Side-chain swaps in a minibinder against a DUF374 protein

The target is a DUF374 domain-containing protein from Cyanobacteriota: MVKKRTLLNNRLLASLAGAALNCYGELFVRTSRIRIQAHPDTYRLVQEQGTAVIYALWHRHAFFIPLLRRFDRRRVAVLLSSHRDAQIVAVAVRLRGLEVVEGSSTRGGLQAYHSLRRALQQCQPVCITPDGPKGPAELVKSGVIHLAQQSGCSIVPVSVSCSRSYRLRSWDRSVLPLPLSRVVVQLGEPLWLHNSLVDSQELLAERLRHGADLAGECP

The starting design is a 68-residue minibinder: HSPFKPDPTGLMTEYIYPNITAAEVRAMIRFFKEVRRIIRPMGSDDAKEAVDLLSIMIELLKEVLRDM

Backbone model:
Amino acid sequence: MVKKRTLLNNRLLASLAGAALNCYGELFVRTSRIRIQAHPDTYRLVQEQGTAVIYALWHRHAFFIPLLRRFDRRRVAVLLSSHRDAQIVAVAVRLRGLEVVEGSSTRGGLQAYHSLRRALQQCQPVCITPDGPKGPAELVKSGVIHLAQQSGCSIVPVSVSCSRSYRLRSWDRSVLPLPLSRVVVQLGEPLWLHNSLVDSQELLAERLRHGADLAGECP
Amino acid sequence: HSPFKPDPTGLMTEYIYPNITAAEVRAMIRFFKEVRRIIRPMGSDDAKEAVDLLSIMIELLKEVLRDM
Repeated sequence: MVKKRTLLNNRLLASLAGAALNCYGELFVRTSRIRIQAHPDTYRLVQEQGTAVIYALWHRHAFFIPLLRRFDRRRVAVLLSSHRDAQIVAVAVRLRGLEVVEGSSTRGGLQAYHSLRRALQQCQPVCITPDGPKGPAELVKSGVIHLAQQSGCSIVPVSVSCSRSYRLRSWDRSVLPLPLSRVVVQLGEPLWLHNSLVDSQELLAERLRHGADLAGECP
Repeated sequence: HSPFKPDPTGLMTEYIYPNITAAEVRAMIRFFKEVRRIIRPMGSDDAKEAVDLLSIMIELLKEVLRDM
């Protein structure tokens, strides 16, 4: 009896917090000025050709992942860890019409990789944070490069700038967007990674650091 | 049929503008307060941070109302 109440409380926490996060996301979007910008080649691949791509953005910007639905209406498969913080985000992501692929600590990483590769083979786009939840921040790990090479799909770097945000103490120090913000989400040029692992990691990191620019005005 | 249009920089861009009513903001404040009330007794470190986050969200929503 006691064990069942504890399990139910954890599931209740994730569900309630995920629903609250989803509602907050709705409010953030509906109070903010947002530009979603796509490189013409990315627009052609996704919107005109329906090609599967690998969306990549820094882990700290994970709360902005649902904005991808404004650009790509397909059920993007988002890689999230099985940790309890990620389960709250998973509820919010699913409520926004995206799919969640869970990578547990050790063995779940390989199963998640195969699930993402299968999704790409079926022309389903995926979303990955290439620096991962454990970091180091802004260091691109090899898994996303291998996935792109083995699937033949391009990586679309997604950069984010937000004028008002709060840096959380936990959640891997993720960036929480605040209401009444100006936001730029830039989907960059698709990267076809045929070079060495190191060169590919550096290119992706450079594209993720530079792109979204708040300076322009919304008309 | 796509809301994305060429912008002066050559990118395909969608612009999303504020679109919310005070009644909707008040409804969300009530919802967040209720979720916070339910979570607070759980008492774990994660629950405490969730309560703090909900409190931040509620204060930001009140700021939105004041600007409306």

All structures and binding effects here, however plausible, are computed predictions and have not been measured.

The binder meets the target with a strand, its neighbouring loops and two helices. In its second strand, M12, E14 and I16 form backbone hydrogen bonds with target A38, I36 and I34. Binder loop residue F4 lies against target I36, Y43, R70 and F71, while binder I20, in the loop after that strand, rests on target L27, R30 and T31. The binder's first helix follows the largely nonpolar helical face from target L12 to L27. Its second helix runs from target R84 and D85 across to P179 and L180.

Each variant is compared with the parent sequence, meaning the best design up to that point.

1. D46Q, early in the binder's second helix, comes out ahead in the prediction. The aspartate forms a salt bridge with target R84 but also sits near the negative charge of target D85. Neutral glutamine hydrogen-bonds to the backbone of R84 and reaches target L13 and I88 as well. Less repulsion and broader packing probably outweigh the lost salt bridge. Q46 becomes part of the parent sequence.

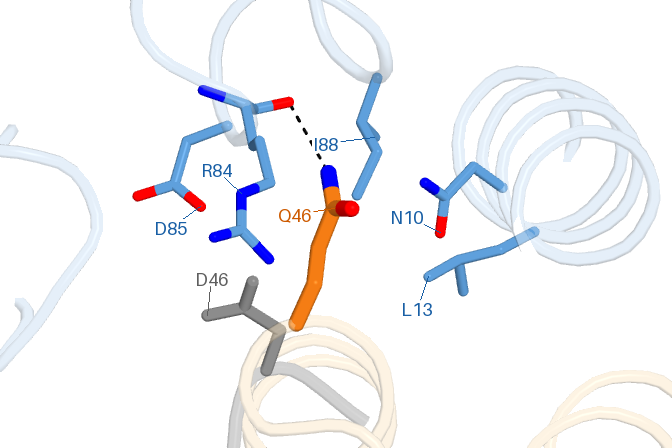
D46Q, with the old side chain in gray, the new one in orange and target residues, including L13, R84, D85 and I88, in blue. Only one of the repeated predictions is pictured each time, with dashes for its possible hydrogen bonds; only those that persist from model to model count as bonds in the text.

2. E49R reverses a charge one turn further along and leaves predicted affinity about the same. Arginine replaces the like-charge approach to target D85 with a salt bridge and stays against target S170. This looks favorable, so the local contacts do not explain the lack of gain. The parent sequence keeps E49.

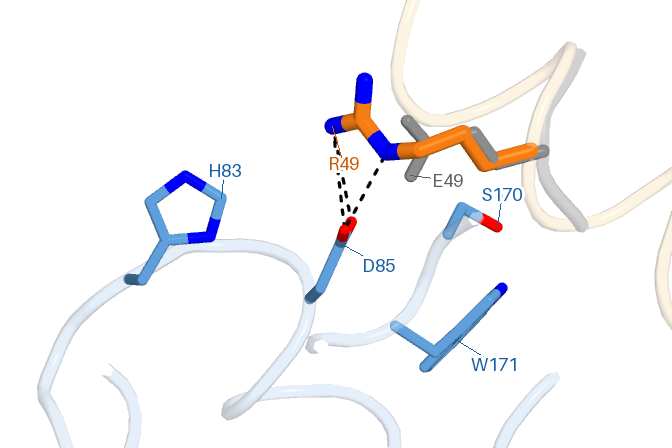
E49R beside target D85, S170 and W171.

3. L54F, in the middle of the second helix, ranks lower. Leucine only grazes target A20, whereas phenylalanine presses on A17 and A20. Meanwhile binder M57 loses target L21, binder L60 loses target Y24, and binder V25 loses target L27. The ring may make its own contacts at the expense of the surrounding fit.

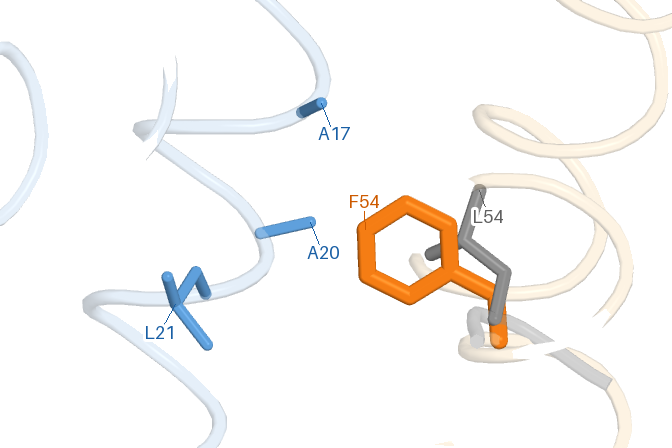
L54F with target A17, A20 and L21.

4. I20L, in the loop before the first helix, underperforms in silico. Leucine still meets target L27, R30 and T31 and even adds a backbone hydrogen bond with R30. Further away, binder M57 parts from target L21 and binder E63 loses its salt bridge to target R164. Moving the branch point of this side chain perhaps alters how the helices settle.

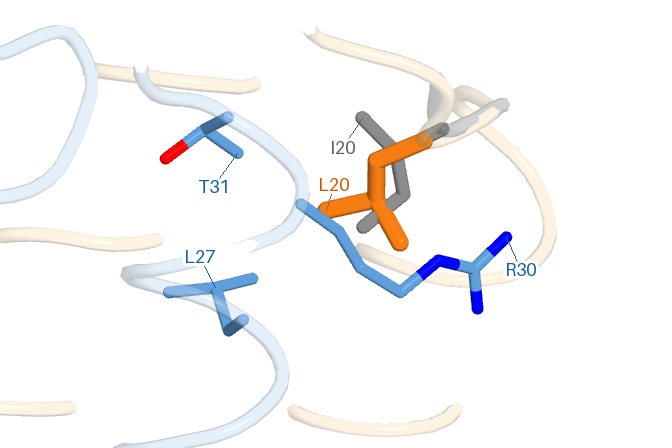
I20L against target L27, R30 and T31.

5. With L60A, in the second helix, predicted affinity is higher. Leucine contacts target Y24, L178 and P179, and alanine retains only P179. Reduced contact does not itself explain a gain. Possibly the leucine is crowded here, and a small residue that favors helix formation lets the binder sit more comfortably. A60 joins Q46 in the parent sequence.

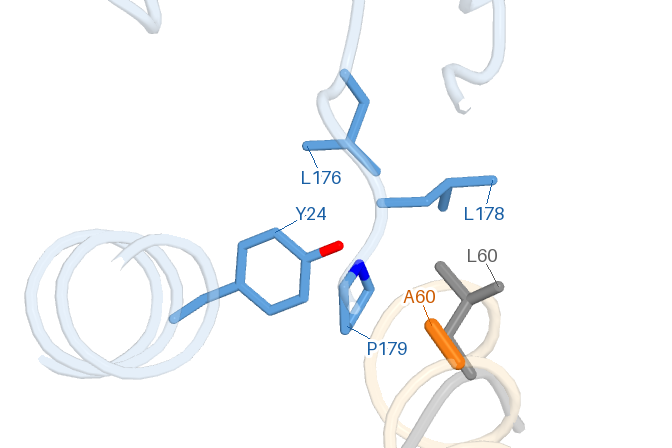
L60A near target Y24, L178 and P179.

6. V35F, in the first helix, comes out far behind in the prediction. Valine rests on target L16, and phenylalanine extends to A20 as well. Binder F31 loses its own contact with A20, and binder E49 loses a salt bridge that it makes to target R84 in the parent sequence. The likely problem is too much bulk between closely packed helices.

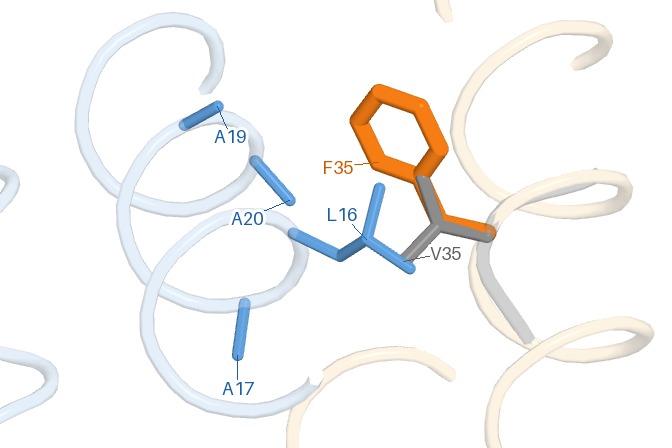
V35F facing target L16, A17, A19 and A20.

7. E14L, in the second strand, ranks about level with the parent sequence. The salt bridge to target R70 gives way to nonpolar contact with target I36, while the backbone hydrogen bond to I36 persists. The exchange may be an even one, or the backbone pairing may matter more than the side chain. E14 stays.

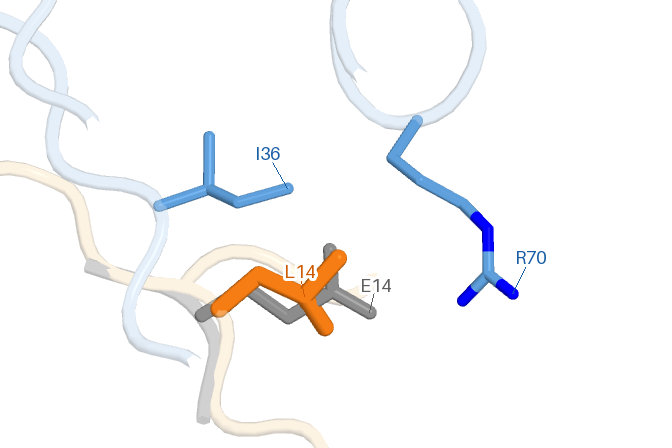
E14L alongside target I36 and R70.

8. D67A, next to the binder's C-terminus, makes no clear difference in silico. Aspartate lies against target L180, which alanine hardly reaches. A charged group touching a leucine at the end of a helix probably contributes little. The swap is not carried forward.

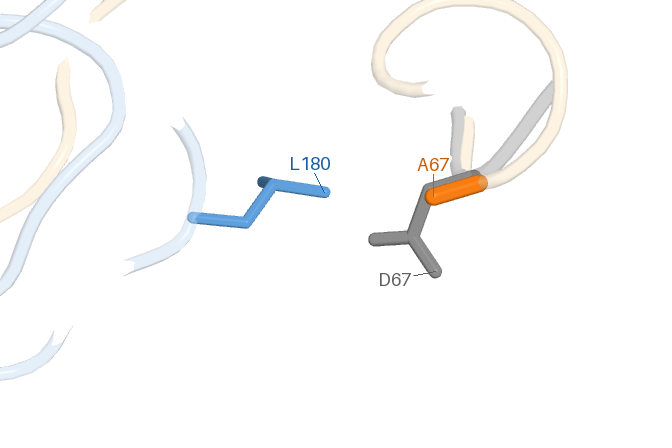
D67A next to target L180.

9. Predicted affinity is lower for L53F, in the second helix. Leucine fits among target L168, W171 and L176, but phenylalanine keeps only W171, and binder Q46 loses touch with target I88. Both side chains are hydrophobic, which suggests that shape decides: a flat, rigid ring seems unable to fill the space as a branched leucine does.

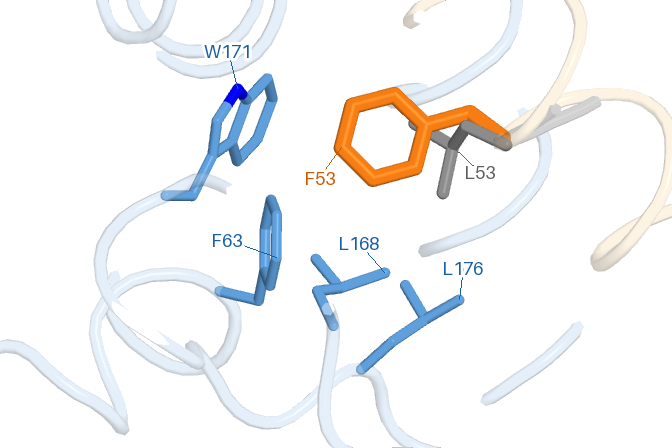
L53F among target L168, W171 and L176.

10. F4E, in the N-terminal loop, ranks lower than the parent sequence. The ring lies against target I36, Y43, R70 and F71, whereas glutamate merely brushes Y43. Binder S2 also loses its hydrogen bond to Y43, and binder D7 and L11 let go of target Q37. The phenylalanine appears to anchor this end of the binder on a patch poorly suited to a carboxylate.

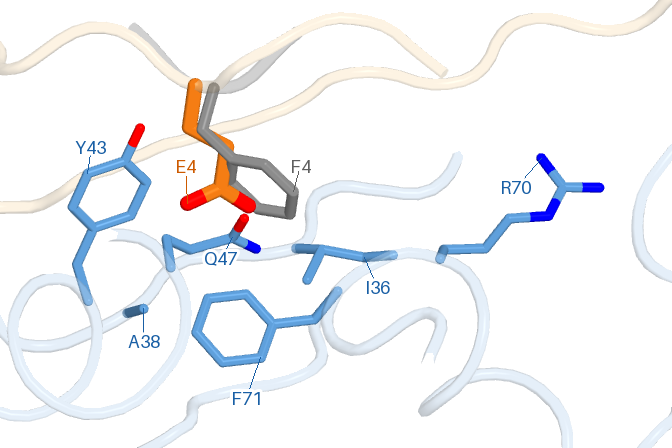
F4E with target I36, Y43, R70 and F71.

11. E49L, in the second helix, performs much like the parent sequence in silico. Leucine gives up the salt bridge to target R84, escapes the like charge of D85, and contacts target W171 in place of S170, adding a hydrogen bond through its backbone. Gains and losses may cancel. Since neither a positive nor a nonpolar side chain has moved the ranking, E49 remains.

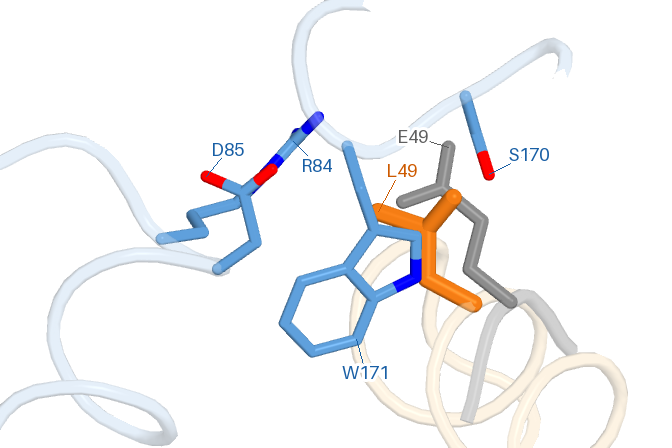
E49L near target R84, D85, S170 and W171.

12. F31W enlarges an aromatic residue in the first helix and comes out about even in the prediction. Phenylalanine covers target A19 and A20, while tryptophan makes only glancing contact with L16 and A20. The looser fit carries no evident cost, so this position may be a minor contributor. F31 is retained.

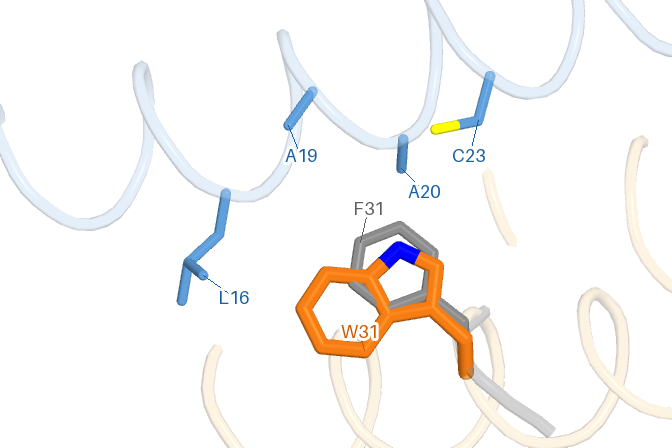
F31W opposite target L16, A19, A20 and C23.

13. For M42T, late in the first helix, predicted affinity is essentially unchanged. Methionine touches target N9 and L12. The shorter, polar threonine instead meets target L13 and hydrogen-bonds to the backbone of target L8. One set of contacts seems to stand in for the other, and the swap is not adopted.

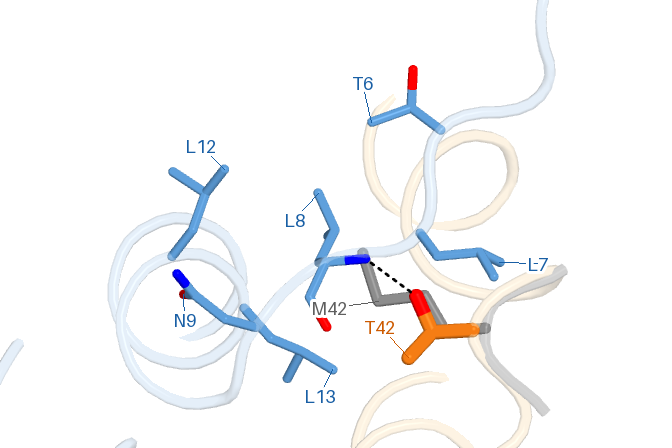
M42T beside target L8, N9, L12 and L13.

14. M42F puts a ring at the same position and also ranks alongside the parent sequence. Phenylalanine keeps target N9 and L12 and adds L13. With small polar and large aromatic residues both tolerated, this edge of the interface probably has room to adjust. M42 stays.

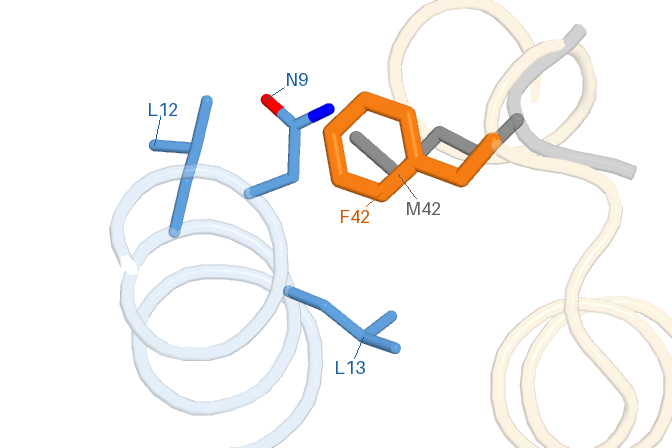
M42F with target N9, L12 and L13.

15. Y15L, in the second strand, neither outperforms nor underperforms in silico. Either side chain lies along target R35, so the ring and hydroxyl appear dispensable. Binder D7 loses its hydrogen bond to target Q37 without an evident penalty. The parent sequence keeps Y15.

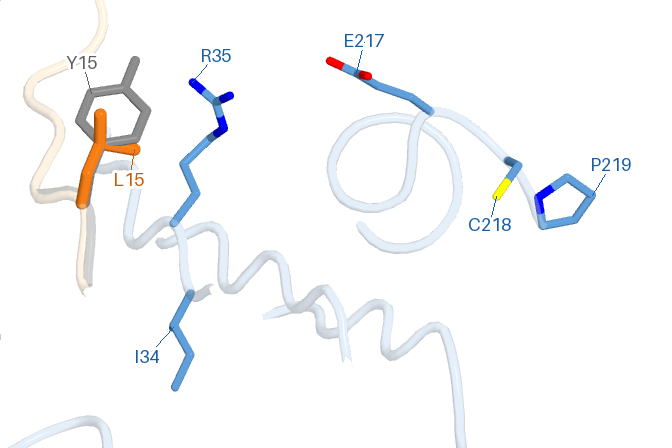
Y15L near target R35, C218 and P219.

16. E14R reverses a charge in the same strand, and the ranking holds steady. Arginine cannot keep the salt bridge to target R70, but it hydrogen-bonds to that residue's backbone. Glutamate, leucine and arginine all preserve the pairing with target I36, supporting the idea that the main chain does the important work here. E14 again remains.

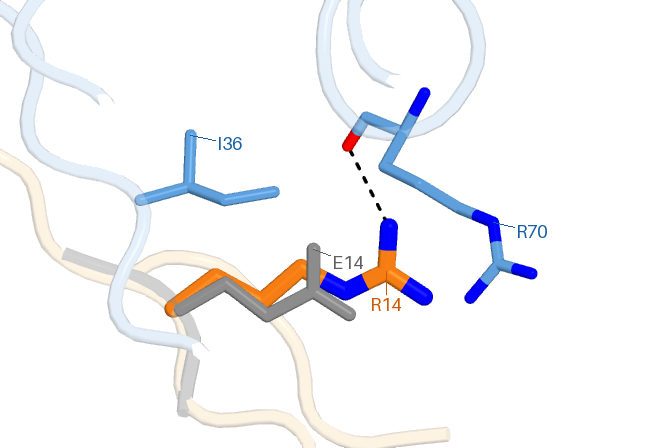
E14R beside target I36 and R70.

17. I20D, in the loop before the first helix, comes out behind in the prediction. Where isoleucine nestles against target L27, R30 and T31, aspartate finds no stable contact. The binder shifts on the target, and even the distant binder F4 loses target I36 and R70. Together with I20L, this suggests that both the nonpolar character and the shape of isoleucine help position the binder.

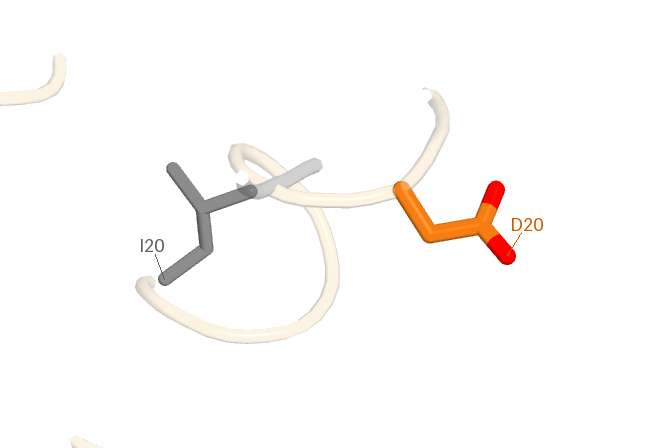
I20D, with the old binder laid onto the new pose and no target residue near enough to draw.

18. V64L, late in the second helix, gives about the same predicted affinity. Leucine keeps target P179 and L180 and extends to T31. There is apparently room for the extra carbon but little to gain from it, so V64 stays.

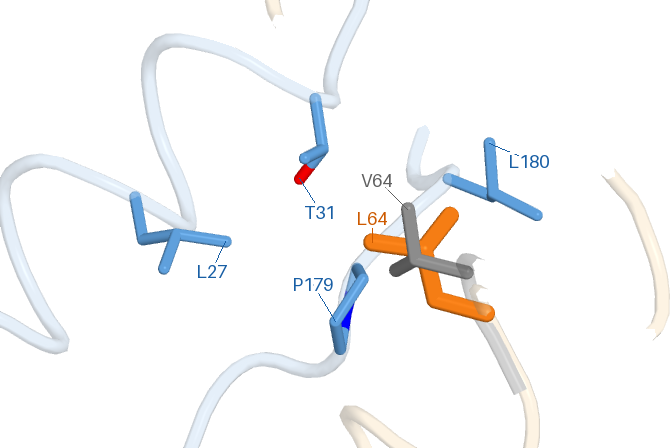
V64L among target T31, P179 and L180.

The best design overall carries D46Q and L60A: HSPFKPDPTGLMTEYIYPNITAAEVRAMIRFFKEVRRIIRPMGSDQAKEAVDLLSIMIEALKEVLRDM

It ranks far higher than the starting design, and its interface is predicted with confidence.

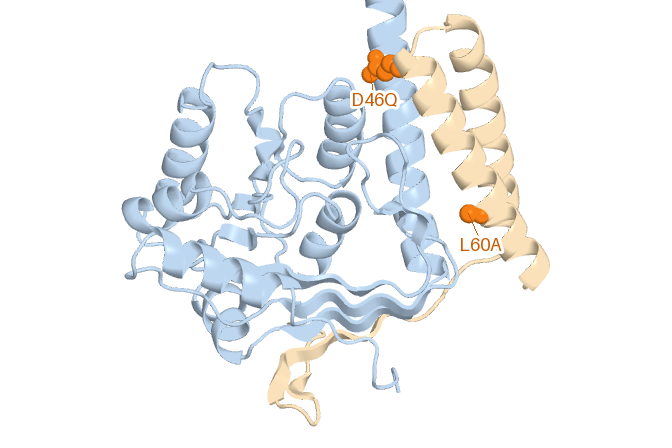
The final complex, with the target in pale blue, the binder in pale orange and the swapped side chains Q46 and A60 as orange spheres.

For this target, the predictions favor a binder that pairs its strand backbone with target I34, I36 and A38 and places a hydrophobic anchor at either end. Phenylalanine at binder position 4 suits the patch around target Y43 and F71, and isoleucine at position 20 suits target L27, R30 and T31. An acidic residue at either anchor lowers predicted affinity, as does even leucine at 20.

Along the binder's helices, the predictions favor modest side chains: valine at 35, leucine at 53 and 54, and alanine at 60. Phenylalanine is best avoided at 53, 54 and especially 35. At position 46, beside target R84 and D85, neutral glutamine is preferred to aspartate. Binder positions 14, 15, 31, 42, 49, 64 and 67 accept the swaps tried with little change, so an extra contact or salt bridge alone is no reason to expect tighter binding.